# Reading side-chain substitutions in a nanobody against a putative lumazine-binding protein

The target, a putative lumazine-binding protein from Bacillota: METRREKSIRDLLEQYFDAISNADVVKLKTIFHPNASMYGYLGDQVVVGTPEIFYADLNSKPSMIKQNIKCTCVVDSIQVISNTATASILVDNFYGVATVNDSFHLIKFDNEWKIVCKTFTTL

The starting nanobody: QVQLVESGGGLVQAGGSLRLSCAASESLSDVSLMGWFRQAPGPEREFVATIYLSSDTPYYRNSVKGRFTISRDNAKNTVYLQMNNMKPEDTAVYYCAAARSFTEMLFGRALYWGQGTQVTVSS

Folding the sequences together gives this model.
Amino acid sequence: METRREKSIRDLLEQYFDAISNADVVKLKTIFHPNASMYGYLGDQVVVGTPEIFYADLNSKPSMIKQNIKCTCVVDSIQVISNTATASILVDNFYGVATVNDSFHLIKFDNEWKIVCKTFTTL
Amino acid sequence: QVQLVESGGGLVQAGGSLRLSCAASESLSDVSLMGWFRQAPGPEREFVATIYLSSDTPYYRNSVKGRFTISRDNAKNTVYLQMNNMKPEDTAVYYCAAARSFTEMLFGRALYWGQGTQVTVSS
Repeated sequence: METRREKSIRDLLEQYFDAISNADVVKLKTIFHPNASMYGYLGDQVVVGTPEIFYADLNSKPSMIKQNIKCTCVVDSIQVISNTATASILVDNFYGVATVNDSFHLIKFDNEWKIVCKTFTTL
Repeated sequence: QVQLVESGGGLVQAGGSLRLSCAASESLSDVSLMGWFRQAPGPEREFVATIYLSSDTPYYRNSVKGRFTISRDNAKNTVYLQMNNMKPEDTAVYYCAAARSFTEMLFGRALYWGQGTQVTVSS
């Protein structure tokens, strides 16, 4: 059973997936808080910092849609506590190279949900 | 077509040093990174190190961090891999690579590859 607030997070995650599928960095920057952090693993490589490396990566090549790469996204969990939330998704076949588990921390800021931290790993 | 030509491979004693070079036949406007992979007998090619051509920001496989240094000479379209304190497990054919993005580099989806140079570390 999904609450109204959980639906709001699900809608954001769908917009996130649409943005990464189209390599739409402008849209991603509206989903991420400007001071967001990002930590994770691409294979064995640790990544520490902000989404800027992710934006640069998406901007450097044609989108998955333009390359006809069939990528899918499944929402694994959503938890909302007041104006905070956590969520996780599984992104399968990202650019044809990896399955990625993304975990998000979100806040509701100025009546909008924003991602403030992403942690991730390739599987 | 663009060619990447490696040099500097050879035989070295454990604890010794080698410096690899990779010269590009022309300026690479369609890539963001150059880097090195290696392949030992049997296993897949593995990522070793990469450098962003715009910022000279380097990234390393954990097992070589602190021992290997990647650098470049922009005027010569050349990247270098300084390999210090070498170990028998560093024995491999080393390949130069150039990629559009960080993700493509890390997962071996480079646009350009060299033909490889053998590095052998004897005990």

Residues are numbered sequentially along each chain, without an antibody numbering scheme. Every structure and outcome here was computed, with nothing measured in a laboratory.

The target's site comprised a helix bearing Ile53 and Asp57, nearby Lys61, and strand residues including Leu42, Gln45 and Val97. The binder met it mainly through its CDR3 loop, where Ser101, Phe102 and Thr103 hydrogen-bonded to the target's Asp57. Each trial altered the working design, meaning the best so far.

## Trial 1: Leu106 to Met

Carrying methionine in place of Leu106, the binder formed a far weaker predicted interaction. Both CDR3 side chains lay against the target's Leu42 and Gln45. The binder's Phe102 lost Gln45 and its Tyr59 gained Ile53, changes that hardly explained so large a drop.

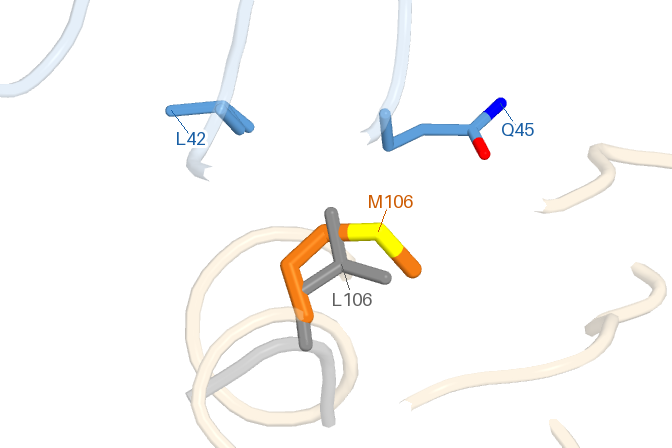
Methionine in place of Leu106 beside the target's Leu42 and Gln45, with the old side chain gray, the new one orange and target residues blue. The close-ups each come from a single predicted structure, whose polar contacts are dashed; some don't hold up in repeat predictions, and the text doesn't count them.

## Trial 2: Tyr52 to Phe, Glu104 to Asp

With phenylalanine in place of Tyr52 and aspartate in place of Glu104, the binder was a far looser predicted partner. The pose shifted. In CDR2, Tyr52 had grazed the target's Ile53, whereas phenylalanine covered Ile53, Ala56, Asp57 and Ser60. The shorter acid in CDR3 left the target's Lys61, possibly sacrificing a charge attraction.

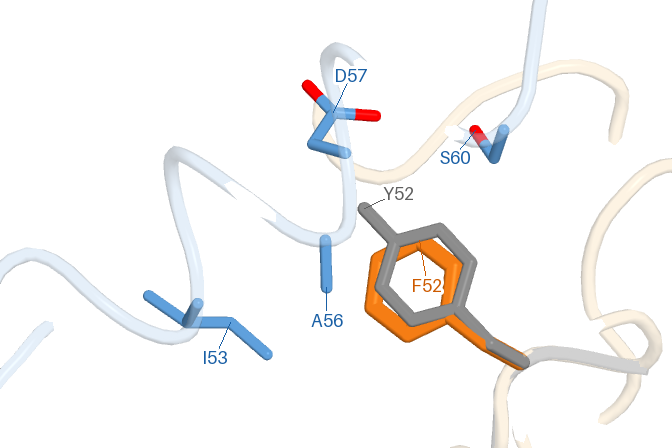
Phenylalanine in place of Tyr52 by the target's Ile53, Ala56, Asp57 and Ser60, with the old binder overlaid on the new pose.

## Trial 3: Arg100 to Lys, Leu106 to Asn

Lysine in place of Arg100, with asparagine in place of Leu106, was a large loss for predicted binding. No reliable pose emerged. The original CDR3 residues had touched the target's Lys61 and Leu42, respectively. Polar asparagine may have suited Leu42 poorly, but the effects could not be separated.

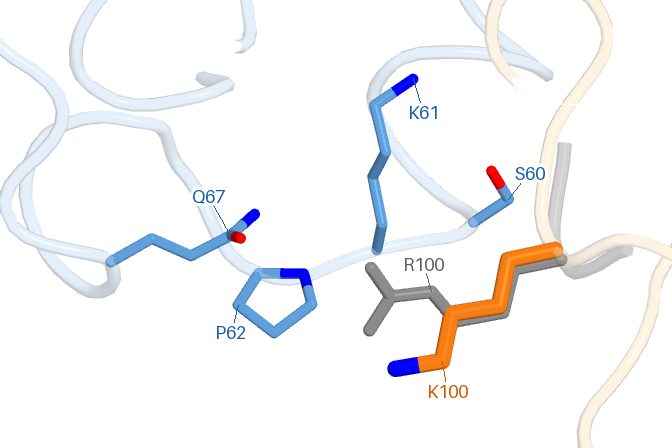
Lysine in place of Arg100 near the target's Ser60, Lys61, Pro62 and Gln67.

## Trial 4: Glu104 to Gln, Arg109 to Ile

The variant with glutamine in place of Glu104 and isoleucine in place of Arg109 showed greatly reduced predicted binding. Its placement was uncertain. Glutamine removed a negative charge beside the target's Lys61, and isoleucine could not supply arginine's hydrogen bond from CDR3 to the target's Gly96 backbone.

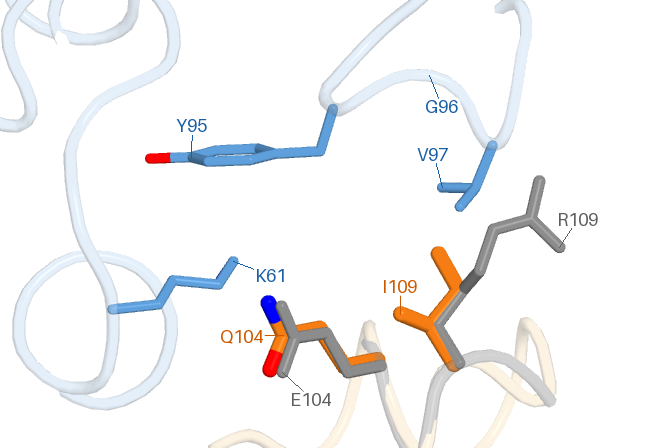
Glutamine and isoleucine in place of Glu104 and Arg109, overlaid on the earlier pose near the target's Lys61, Gly96 and Val97.

## Trial 5: Ser32 to Tyr

With tyrosine in place of Ser32, predicted affinity diminished. The CDR1 serine had only brushed the target's Ser60, while the ring pressed against Ser60 and Lys61. The binder moved and its Ser101 lost the hydrogen bond to Asp57, so the added bulk may have cost more than it supplied.

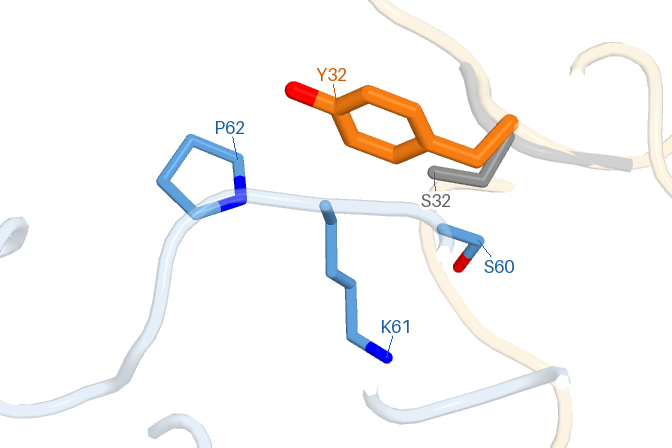
Tyrosine in place of Ser32 by the target's Ser60, Lys61 and Pro62, with the old binder overlaid on the new pose.

## Trial 6: Glu104 to Met, Phe107 to Tyr

Carrying methionine in place of Glu104 and tyrosine in place of Phe107, the binder formed a much weaker modelled interaction. It had no dependable pose. The CDR3 phenylalanine had rested on the target's Leu42, Val97 and Thr122. Either the added hydroxyl or the lost acid could have been responsible.

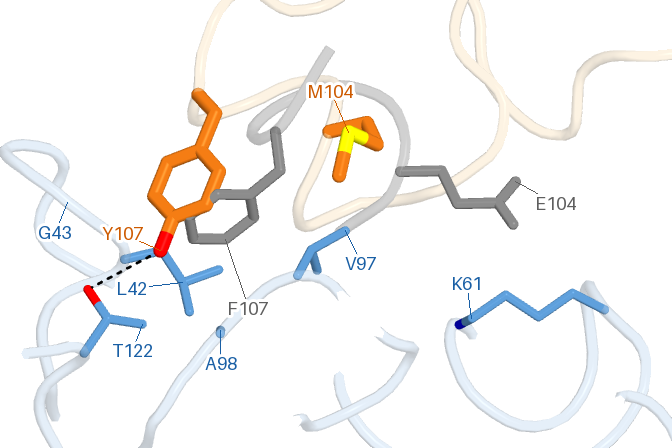
Methionine and tyrosine in place of Glu104 and Phe107 near the target's Leu42, Lys61, Val97 and Thr122.

## Trial 7: Glu104 to Asp, Phe107 to Met

Aspartate in place of Glu104 and methionine in place of Phe107 made the binder a looser predicted partner. In a shifted pose, aspartate again left the target's Lys61, while methionine kept Leu42 and Thr122 but lost Val97. Every replacement of Glu104 had fared badly, though always alongside another substitution.

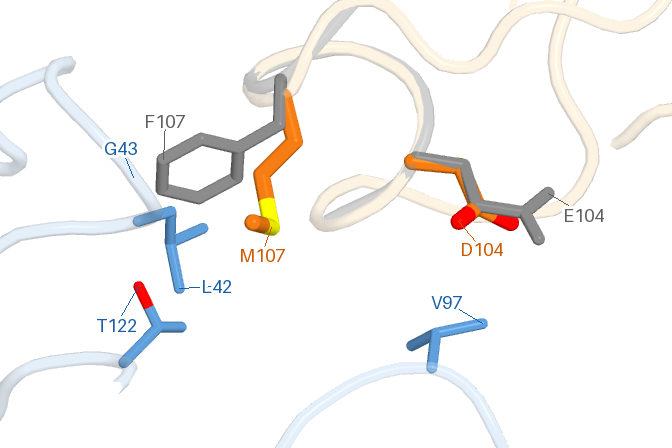
Aspartate and methionine in place of Glu104 and Phe107 near the target's Leu42, Val97 and Thr122, with the old binder overlaid on the new pose.

## Trial 8: Arg100 to Gln, Phe107 to Tyr

Glutamine in place of Arg100, with tyrosine in place of Phe107, was a heavy loss for computed binding. The complex could not be modelled with confidence. Both Tyr107 variants had now behaved this way, suggesting, without isolating the cause, that its hydroxyl fitted poorly near the target's Leu42 and Val97.

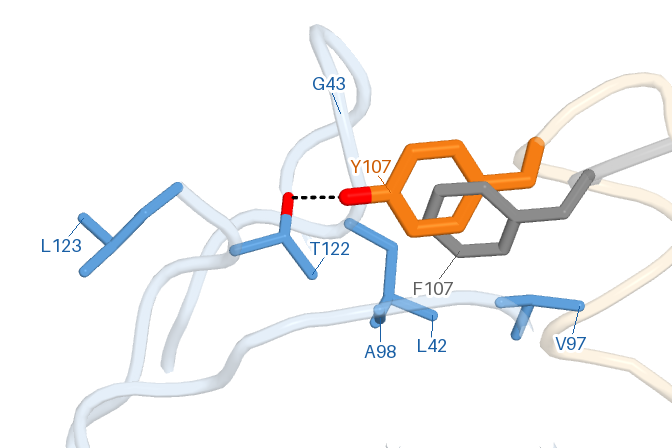
Tyrosine in place of Phe107 near the target's Leu42, Val97, Ala98 and Thr122.

## Trial 9: Tyr52 to Phe, Leu106 to Met

The variant with phenylalanine in place of Tyr52 and methionine in place of Leu106 showed improved predicted binding and became the working design. Phe52 covered the target's helix at Ile53, Ala56, Asp57 and Ser60, while Met106 kept Leu42 and Gln45. As the pose shifted, the binder's Ser101 released Asp57, its Thr57 reached Ala56, and its Tyr59 hydrogen-bonded to the Val48 backbone.

Only Phe52 distinguished this variant from trial 1, so it made the difference when Met106 was present. Removing the hydroxyl probably let the ring settle on the helix, although trial 2 showed that this was not enough in every background.

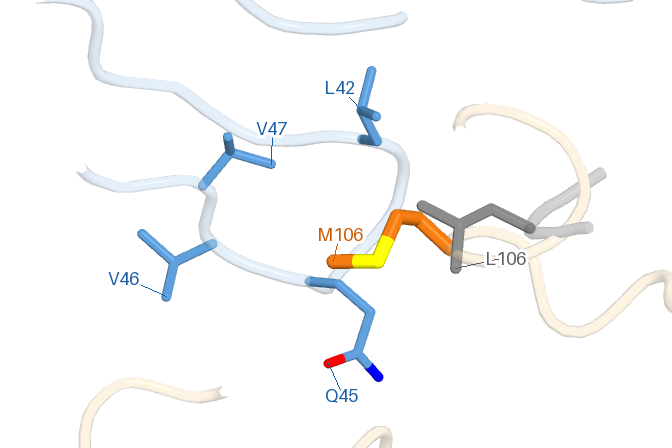
Methionine in place of Leu106 by the target's Leu42, Gln45, Val46 and Val47.

## Trial 10: Thr103 to Gly, Phe107 to His

With glycine in place of Thr103 and histidine in place of Phe107, predicted affinity fell below that of the new working design. Threonine had rested on the target's Val97, whereas glycine only grazed Leu42. Histidine kept Leu42 and hydrogen-bonded to its backbone, but gave up Gly43, Ala98 and Thr122.

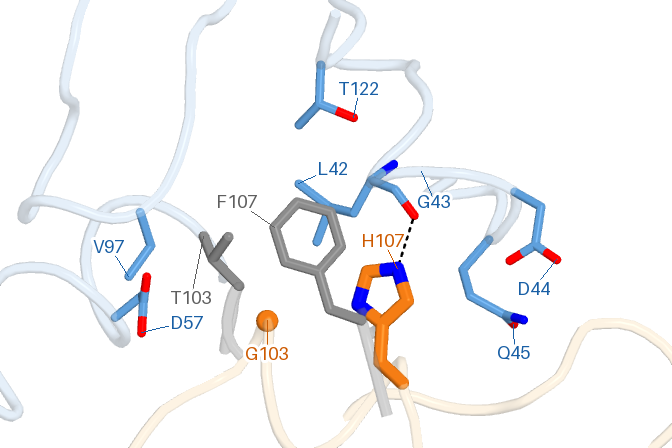
Glycine and histidine in place of Thr103 and Phe107 near the target's Leu42, Gly43, Val97 and Thr122.

## Trial 11: Met106 to Gly

Carrying glycine in place of Met106, the binder formed a far weaker predicted interaction. Packing against the target's Leu42 and Gln45 dwindled to glancing contact, and the binder's Phe107 also lost Leu42. A side chain here probably both covered the strand and supported its neighbours.

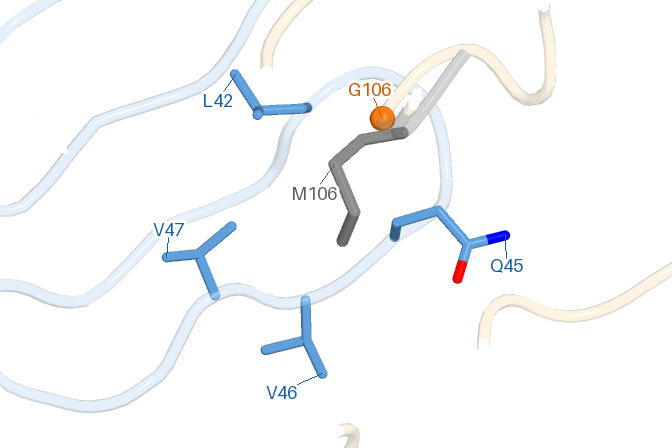
Glycine in place of Met106 by the target's Leu42, Gln45, Val46 and Val47.

## Trial 12: Tyr59 to Leu, Ser101 to Thr

Leucine in place of Tyr59 and threonine in place of Ser101 made the binder a looser predicted partner. In CDR2, leucine still touched the target's Val47 and Ile53 but could not make tyrosine's hydrogen bonds to the Val46 and Val48 backbone. Threonine kept Lys61, while the binder's Phe102 lost its backbone bond to Asp57. The missing bonds were a plausible cause.

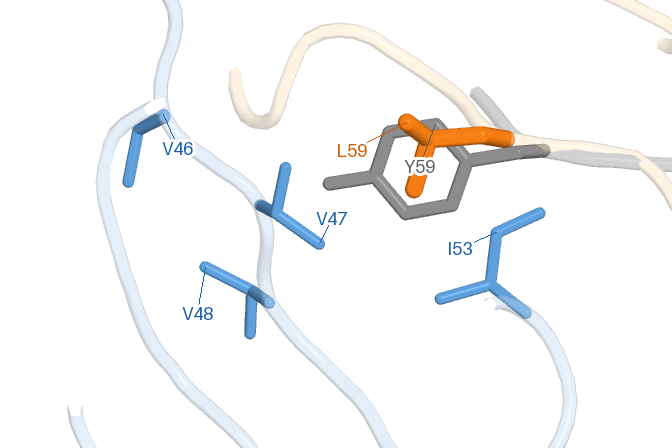
Leucine in place of Tyr59 by the target's Val46, Val47, Val48 and Ile53.

## Trial 13: Phe107 to His

Histidine in place of Phe107 made little difference to predicted binding and was not kept. It lost the target's Ala98 but hydrogen-bonded to Thr122 and the Gly43 backbone, perhaps an even trade. This pointed to Gly103 as the liability in trial 10, possibly because it loosened the loop.

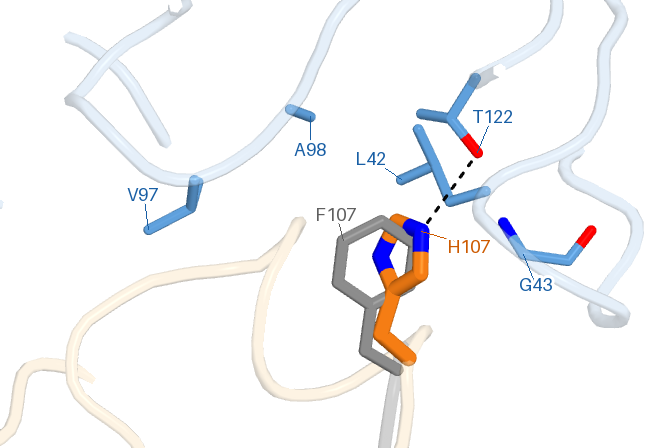
Histidine in place of Phe107 near the target's Leu42, Gly43, Ala98 and Thr122.

## Trial 14: Ser55 to Phe, Thr57 to Ile

The variant with phenylalanine in place of Ser55 and isoleucine in place of Thr57 showed essentially unchanged predicted binding and was set aside. In CDR2, serine had skimmed the target's Ala56, whereas phenylalanine lay on Ala56, Asn59 and Ser60. Isoleucine kept threonine's contact with Ala56. Extra contact brought no net benefit.

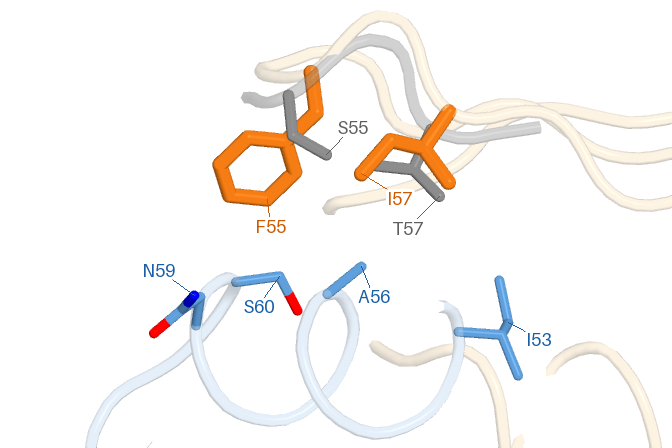
Phenylalanine and isoleucine in place of Ser55 and Thr57 near the target's Ala56, Asn59 and Ser60.

## Trial 15: Ser32 to Asp, Thr103 to His

With aspartate in place of Ser32 and histidine in place of Thr103, predicted affinity diminished. Aspartate lost the hydrogen bond that serine made to the target's Ser60 in the working design. Histidine exchanged Val97 for Asp57, Lys61, Phe94 and Tyr95, hydrogen-bonding to Asp57. Its bulk may have disturbed the fit, since the binder's Thr57 and Glu104 both lost contacts.

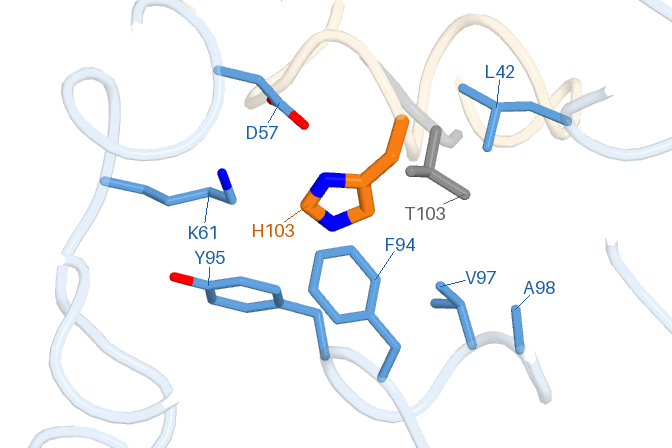
Histidine in place of Thr103 near the target's Asp57, Lys61, Phe94, Tyr95 and Val97.

## Trial 16: Thr57 to Val

Carrying valine in place of Thr57, the binder formed a stronger predicted interaction and became the working design. Both residues touched the target's Ala56. Valine swaps threonine's hydroxyl for a methyl group, probably a better match for alanine. The larger isoleucine had brought no gain, though Phe55 could have masked one.

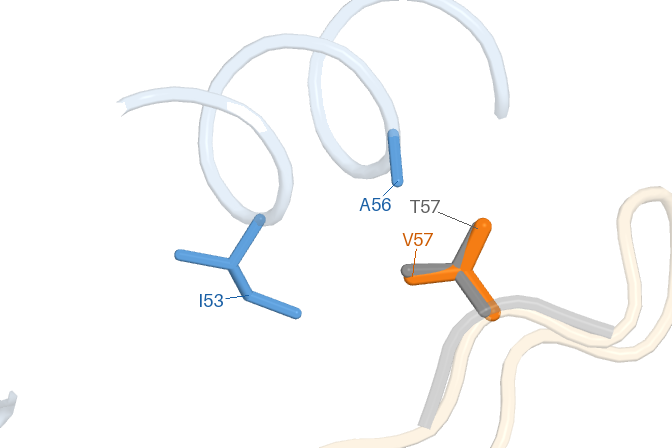
Valine in place of Thr57 by the target's Ile53 and Ala56.

## Trial 17: Thr103 to Pro, Phe107 to Met

Proline in place of Thr103 and methionine in place of Phe107 made the binder a tighter predicted partner, and both were kept. Proline touched the target's Leu42 instead of Val97, while methionine retained only Leu42. The reduced contact did not explain the gain. Proline may have stiffened CDR3, consistent with glycine's poor showing, but neither substitution was tested alone.

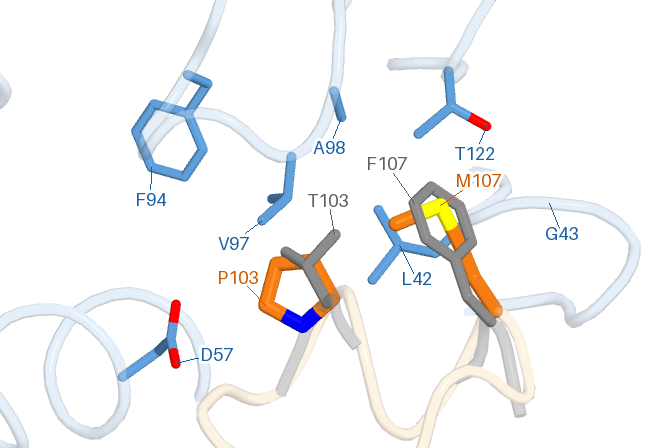
Proline and methionine in place of Thr103 and Phe107 near the target's Leu42, Val97 and Thr122.

## What the target asks of a binder

The best design came from trial 17 and carried Phe52, Val57, Pro103, Met106 and Met107. Its interface was confidently modelled, and its predicted binding was far better than at the start.

Its sequence: QVQLVESGGGLVQAGGSLRLSCAASESLSDVSLMGWFRQAPGPEREFVATIFLSSDVPYYRNSVKGRFTISRDNAKNTVYLQMNNMKPEDTAVYYCAAARSFPEMMMGRALYWGQGTQVTVSS

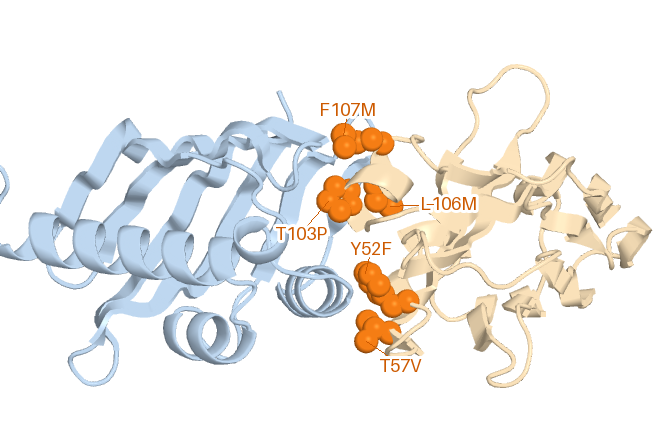
The final complex, with the target pale blue, the binder pale orange and side chains that differ from the start as orange spheres.

Against the target's helix, the predictions favored a nonpolar ring at binder position 52, paired with Met106, and a small hydrophobic residue at 57. They also supported keeping the binder's Tyr59, whose hydroxyl could reach the target's strand backbone.

Around the target's Leu42, they favored a largely nonpolar CDR3 cluster of Phe102, Pro103, Met106 and Met107. Phe102, never varied, also bonded through its backbone to Asp57. Position 107 tolerated histidine as well.

The predictions argued against glycine at binder positions 103 and 106 and tyrosine at 32. On evidence from paired substitutions only, they also discouraged tyrosine at 107 and replacing Arg100, Glu104 or Arg109. Above all, they favored compatible combinations of side chains over simply enlarging the contact surface.